Researcher: The target is a methyl-accepting transducer domain-containing protein from Alphaproteobacteria.

Target sequence: MSISDSIINLATDVKKAADEISTSAQDVQQIGENTLSDTNNSRNSLESAVNEISNLVDAVTQIEQQLKNLQKSLDNVGKVASTIDDIAKQTNLLALNATIEAARAGEAGKGFAVVASEVKALANQTSAATGEIEKTLTELSDQTKVLIEHGSSTVKTAHTVQQSTDTIGNVIDSVQDAINNMGSSIQNIVAKTSDVDKGVVAILDHSKQNESVAA

Starting binder: SGDDDDDRELERLAEKYLRAAADYLRAVLDLHRINLEYLRALRRWLEAIRRGDDDEVEEAAEEIERIERRLARAARRVARLERRLQRIKRAMN

Modeller: All structures and binding effects here are computed predictions, not laboratory measurements.

Researcher: What do L10->N and A21->L, in the binder's first helix, do together?

Modeller: That candidate is predicted to bind far worse than its parent, the starting design. Binder L10 only grazes target H206, while A21 rests against target V14. The altered binder cannot be placed reliably, so its contacts are unknown, and neither substitution can be blamed alone.

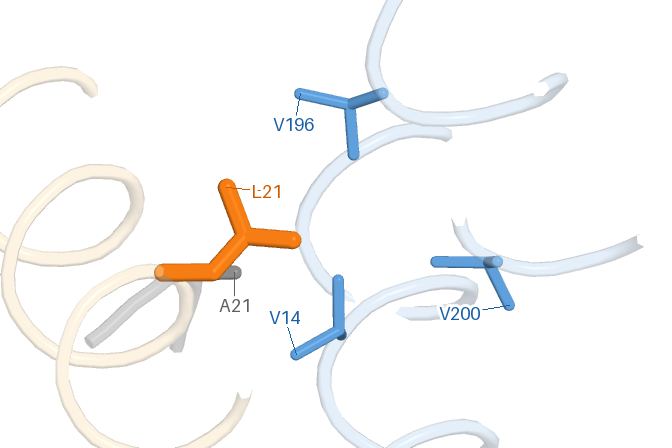
A21->L near target V14, V196 and V200, with the old side chain gray, the new one orange and target residues blue. Each close-up shows one of several predicted models, with close polar atoms joined by dashes; the description keeps to bonds found in a majority of the models.

Researcher: And A21->V by itself?

Modeller: It is expected to reduce affinity sharply, and no dependable complex emerges. Alanine's methyl group probably fills the available space beside target V14, so even a modestly larger, branched side chain may hold the helices apart.

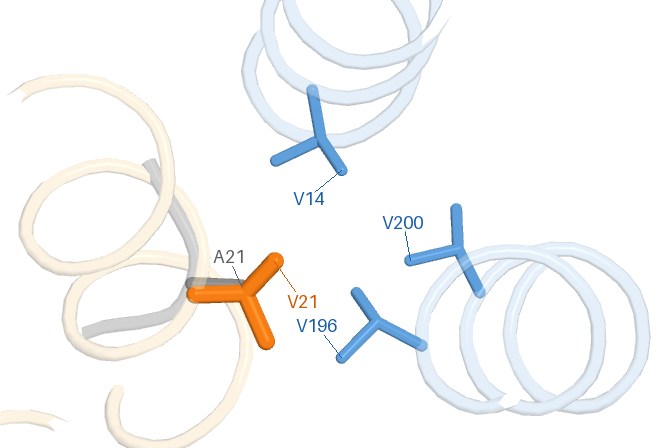
A21->V beside target V14, V196 and V200.

Researcher: What if A21->V comes with L29->I and R43->Q?

Modeller: Predicted binding is again far worse, with no trustworthy pose. In the parent, L29 lies against target E20 and I21, and R43 hydrogen-bonds to target T35 and forms a salt bridge with D38. Glutamine lacks that charge, but valine at 21 could explain the outcome alone.

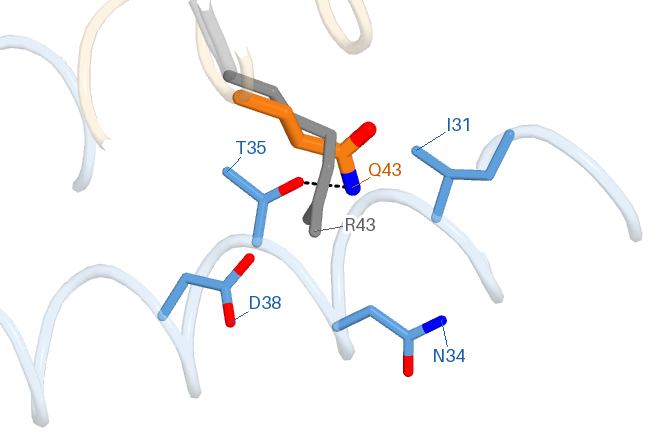
R43->Q with target I31, N34, T35 and D38.

Researcher: How does L36->W fare?

Modeller: It is predicted to bind about as well as the parent, which stays. Leucine touches target V28, and tryptophan spreads onto D27 and I31 too. There is evidently room for bulk, but covering more surface brings no clear benefit.

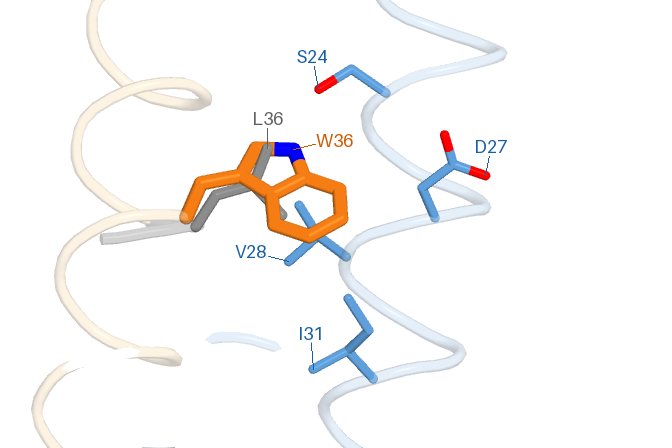
L36->W with target S24, D27, V28 and I31.

Researcher: What about H32->A with N35->Q?

Modeller: Expected affinity is essentially unchanged, so neither is kept. H32 sits against target S24, A25 and I189, whereas alanine only skims target S24 and V28. Q35 retains asparagine's contact with target M182 and adds a hydrogen bond to S185, while binder R33 gains a salt bridge to target E20. Gains and losses may cancel.

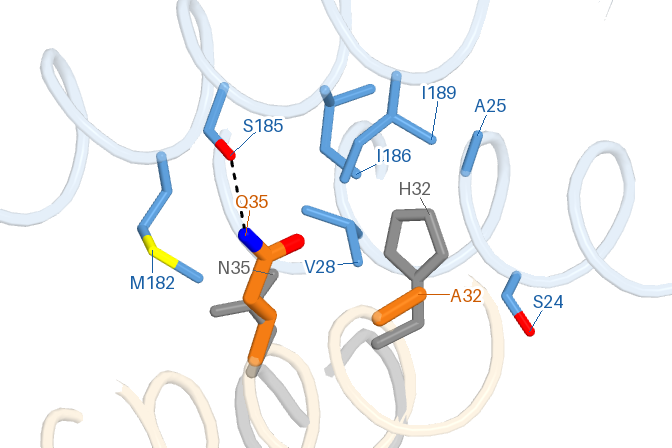
H32->A and N35->Q among target S24, A25, M182, S185 and I189.

Researcher: What happens with L39->K?

Modeller: The candidate is predicted to bind much worse and has no reliable placement. L39 nestles among target V28, I31 and M182, all nonpolar. Lysine would presumably bury a charge there with nothing to compensate for the water it loses.

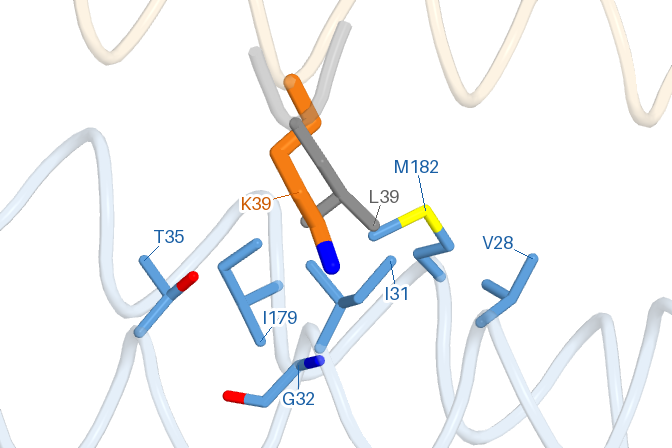
L39->K among target V28, I31, I179 and M182.

Researcher: And L25->Y?

Modeller: This is expected to enhance affinity greatly, and the candidate becomes the parent. Tyrosine keeps leucine's contacts with target V14, A17, A18 and I21 and also reaches T193 and V196 on another helical stretch. Elsewhere, binder L39 gains target G32, and binder H32 loses target I189. The longer side chain plausibly fills the space between the target helices more completely.

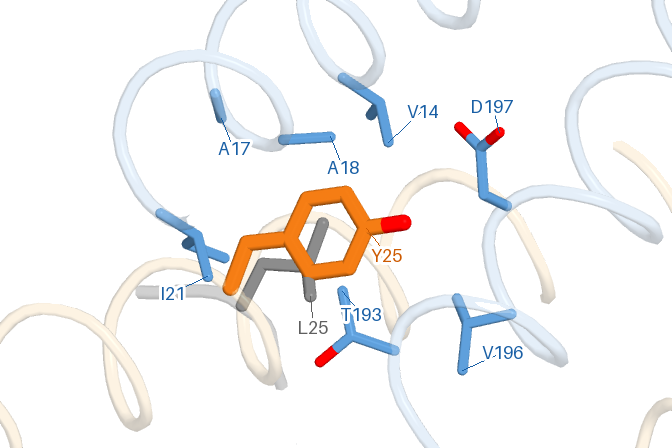
L25->Y with target V14, A17, A18, I21, T193 and V196.

Researcher: What does I49->Y do?

Modeller: Predicted binding stays level, and the parent keeps isoleucine. Both side chains lie against target I168 and V171, so the larger ring finds no new partner.

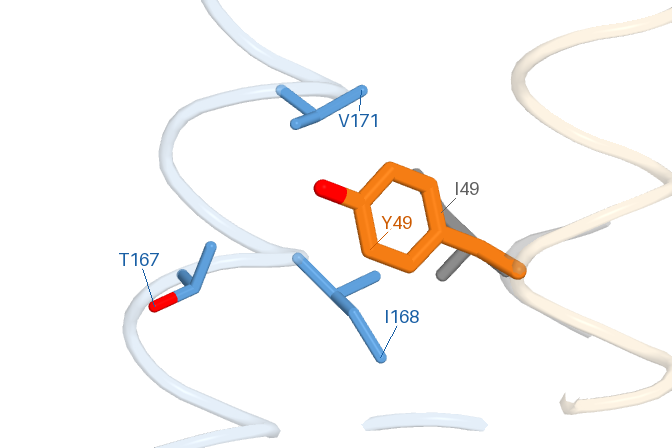
I49->Y beside target T167, I168 and V171.

Researcher: How about L18->I?

Modeller: It is predicted to bind much like the parent and is not adopted. Leucine contacts target I7, L10, A11, V200 and I203. Isoleucine gives up I7 and A11, but apparently preserves enough of this hydrophobic cluster.

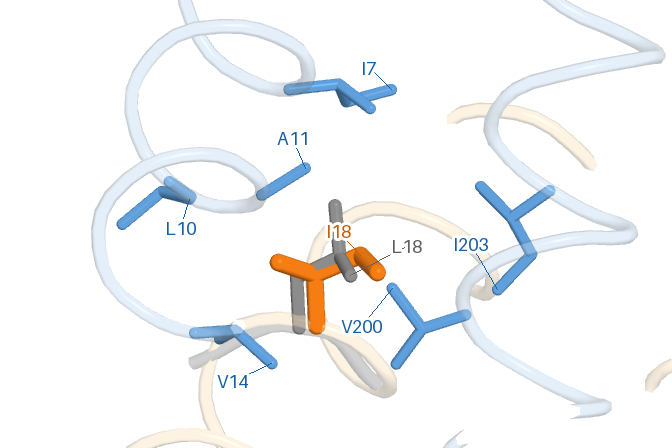
L18->I among target I7, L10, A11, V200 and I203.

Researcher: What comes of combining E15->L, L18->K and R43->K?

Modeller: They are expected to reduce affinity severely, leaving no credible pose. In the parent, E15 only brushes target S6, I7 and L10. K43 keeps the positive charge that suits target D38, though perhaps not arginine's hydrogen bond to T35. The likeliest culprit is K18, which puts a charge in the hydrophobic cluster, but this candidate does not isolate it.

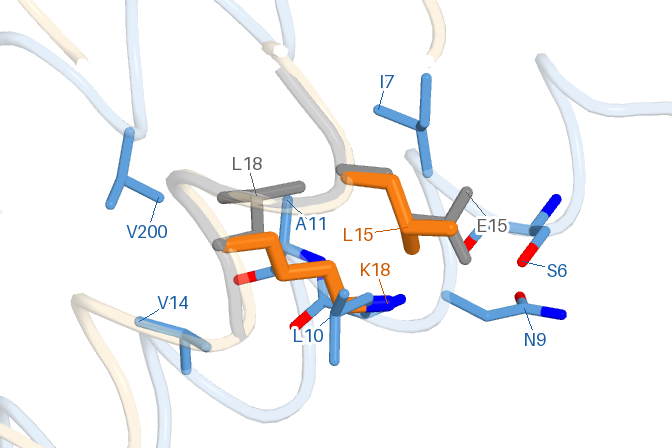
L18->K and E15->L laid onto the parent's pose, near target S6, I7, L10 and V200.

Researcher: And Y38->L?

Modeller: It is predicted to bind worse, so tyrosine stays. The ring covers target A178 and M182, while leucine reaches only M182. Binder L31 picks up target I189, but that seems not to make up for the lost coverage.

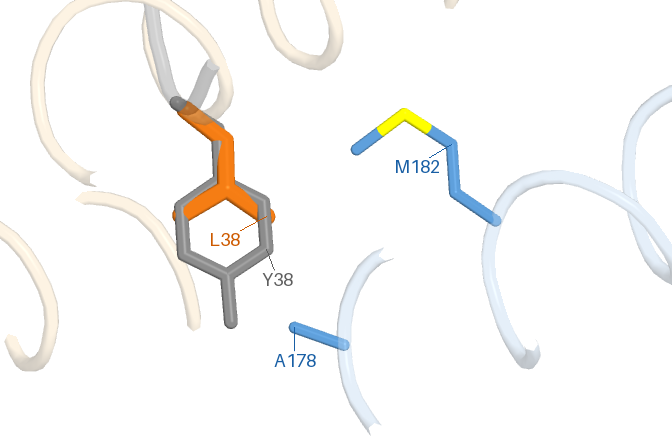
Y38->L beside target A178 and M182.

Researcher: What does Y25->R change?

Modeller: Expected affinity is about the same, and Y25 remains. Arginine keeps the contacts with target V14, A17, A18 and I21 and hydrogen-bonds to the V14 backbone, but loses T193 and V196. Neither those contacts nor an aromatic ring seems essential, then. A long side chain with a nonpolar body and polar tip may be what suits this site.

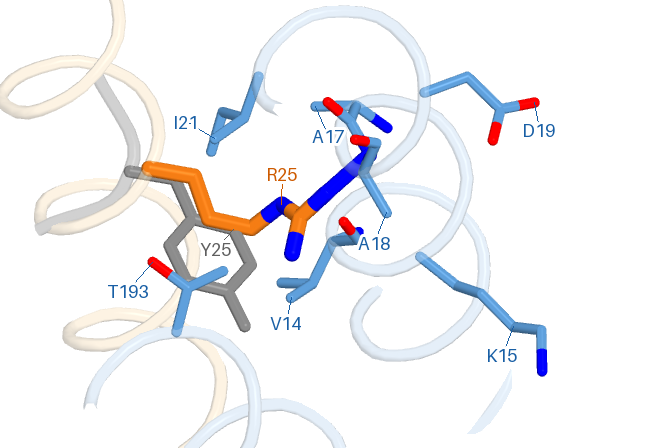
Y25->R with target V14, A17, A18, I21 and T193.

Researcher: How do A22->S, Y25->L and W45->F fare together?

Modeller: That candidate is predicted to bind far worse. Serine, like alanine, hardly meets target V14. L25 loses target T193 and V196, and F45 keeps target V171 but loses tryptophan's contacts with S174 and V175. Binder R43's hydrogen bond to target T35 also disappears. Undoing the favorable substitution at 25 probably matters, though the smaller ring at 45 may contribute.

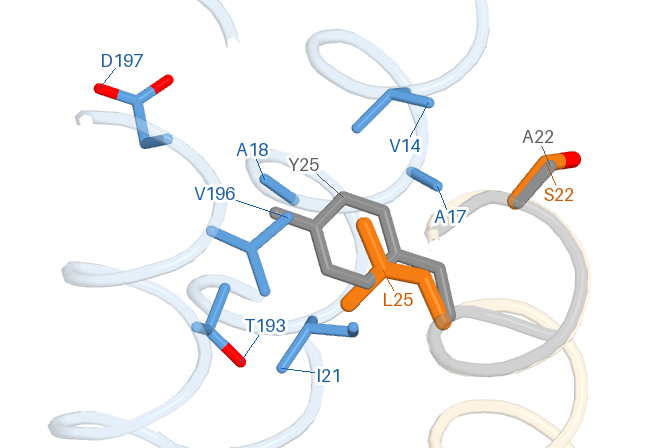
Y25->L and A22->S near target V14, I21, T193 and V196.

Researcher: What about E11->D, L18->Y and L36->T?

Modeller: The set is expected to reduce affinity greatly, and the binder's position becomes uncertain. In the parent, E11 touches target I3 and I7, and L36 touches target V28. Tyrosine may be too large for leucine's place between target L10, V200 and I203, but the individual effects cannot be separated.

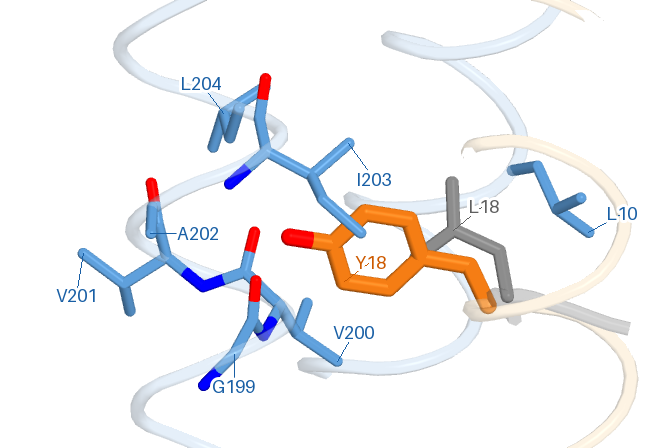
L18->Y laid onto the parent's pose, near target L10, V200 and I203.

Researcher: And Y24->R, V28->Y and L39->V?

Modeller: Predicted binding is far worse, with no convincing complex to inspect. All of these alter nonpolar contacts: binder Y24 meets target V196, binder V28 meets target I21 and I189, and binder L39 fits among target residues including I31, I179 and M182. Added charge, crowding or a cavity, respectively, could be responsible.

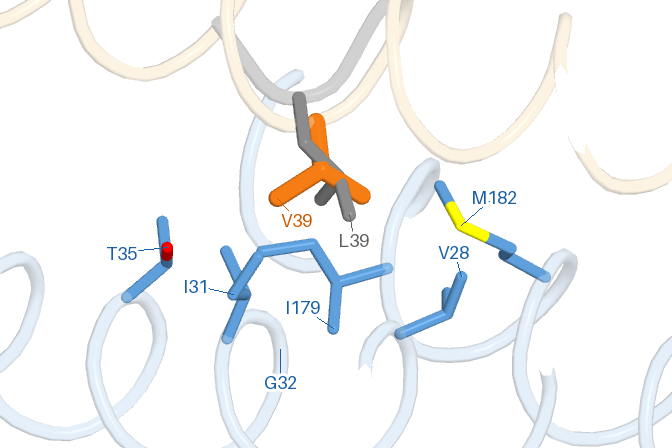
L39->V among target V28, I31, G32, I179 and M182.

Researcher: What happens with A14->M and E15->L?

Modeller: This candidate is predicted to bind better and becomes the parent. Methionine keeps alanine's contact with target I203 and extends to H206. Leucine settles against target I7, which glutamate only brushed. Both plausibly extend the hydrophobic interface, though neither earns the credit alone. It also makes L15 a less likely cause of the earlier loss alongside K18 and K43.

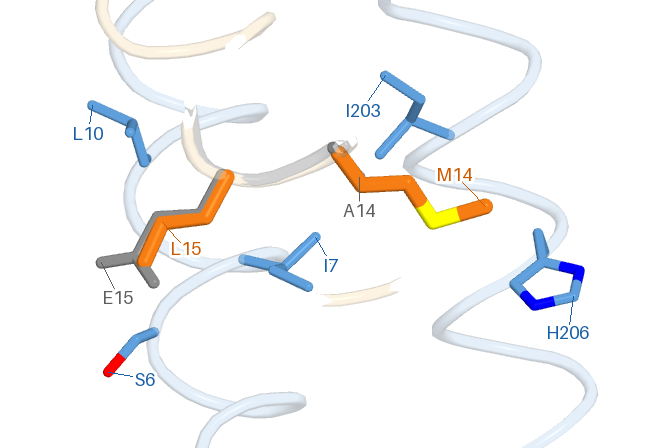
A14->M and E15->L with target S6, I7, L10, I203 and H206.

Researcher: How about L36->R, I49->V and R50->E?

Modeller: Together they are expected to enhance affinity, and all pass into the new parent. L36 lies against target D27 and V28. Arginine forms a salt bridge with D27, hydrogen-bonds to target S24 and lays its stem along target V28 and I31. V49 retains target I168 and V171, and E50 hydrogen-bonds to target S42, where R50 had no stable partner.

Binder Y17 and Y24 also gain hydrogen bonds to the target backbone at V196 and T193, respectively, while Y25 loses T193. Better polar pairing is a reasonable explanation, but no substitution is isolated.

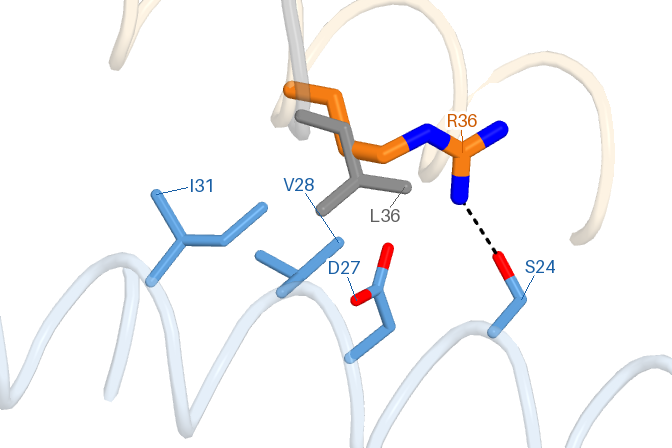
L36->R with target S24, D27, V28 and I31.

Researcher: What do E11->D and V28->T do?

Modeller: They leave predicted affinity about where it was, and the parent stands. Aspartate keeps glutamate's contacts with target I3 and I7. Threonine, similar in shape to valine, holds target I21 but loses I189. These conservative substitutions appear tolerated together.

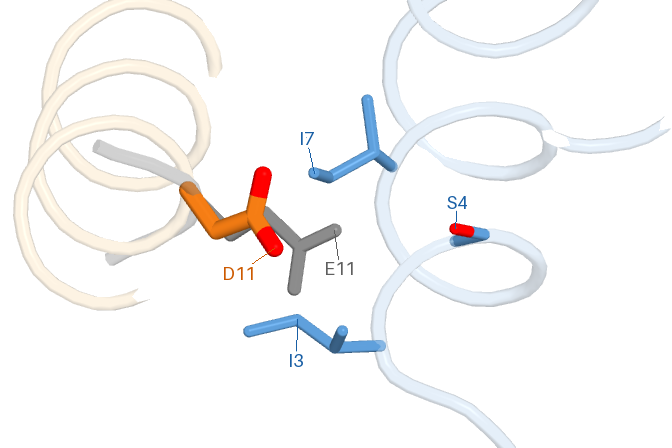
E11->D beside target I3, S4 and I7.

Researcher: Which design is best overall?

Modeller: The one carrying A14->M, E15->L, L25->Y, L36->R, I49->V and R50->E. It is predicted to bind far better than the start, with a confidently modelled interface.

Final binder: SGDDDDDRELERLMLKYLRAAADYYRAVLDLHRINREYLRALRRWLEAVERGDDDEVEEAAEEIERIERRLARAARRVARLERRLQRIKRAMN

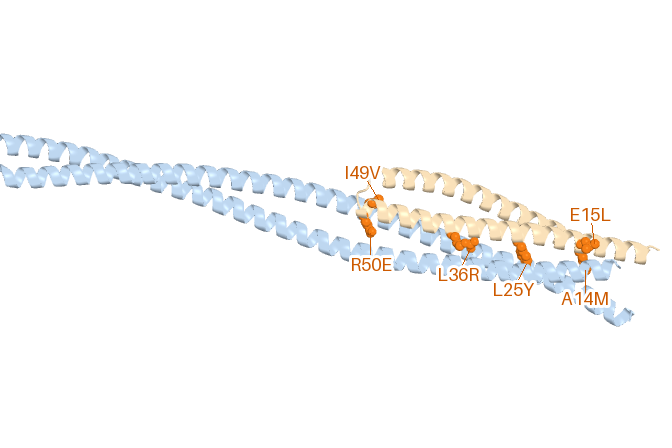
The whole final complex, with the target pale blue, the binder pale orange and side chains that differ from the start as orange spheres.

Researcher: What does this target want from a binder?

Modeller: The predictions favor a long helix laying a mostly nonpolar face along the target's helices. The binder's first helix carries nearly all the interface, with the second adding only E82 and L85, against target K192 and V196.

They favor leucine or isoleucine at binder position 18, leucine at 39, and tyrosine over leucine at 38. The clearest gain is at 25, where tyrosine outdoes leucine and arginine does about as well as tyrosine. Binder Y17, Y24, L42, W45 and L46 also line the interface, though none is varied alone.

Two groups are favored as sets: M14 with L15, near target I7, I203 and H206, and R36 with V49 and E50, which brings polar partners to target S24, D27 and S42. Binder R43 similarly pairs with target T35 and D38.

The predictions argue against enlarging binder A21 or putting lysine at 39 and, less certainly, against charge or a large ring at 18. Aromatic bulk at 36 or 49 fits, but brings no expected gain in affinity.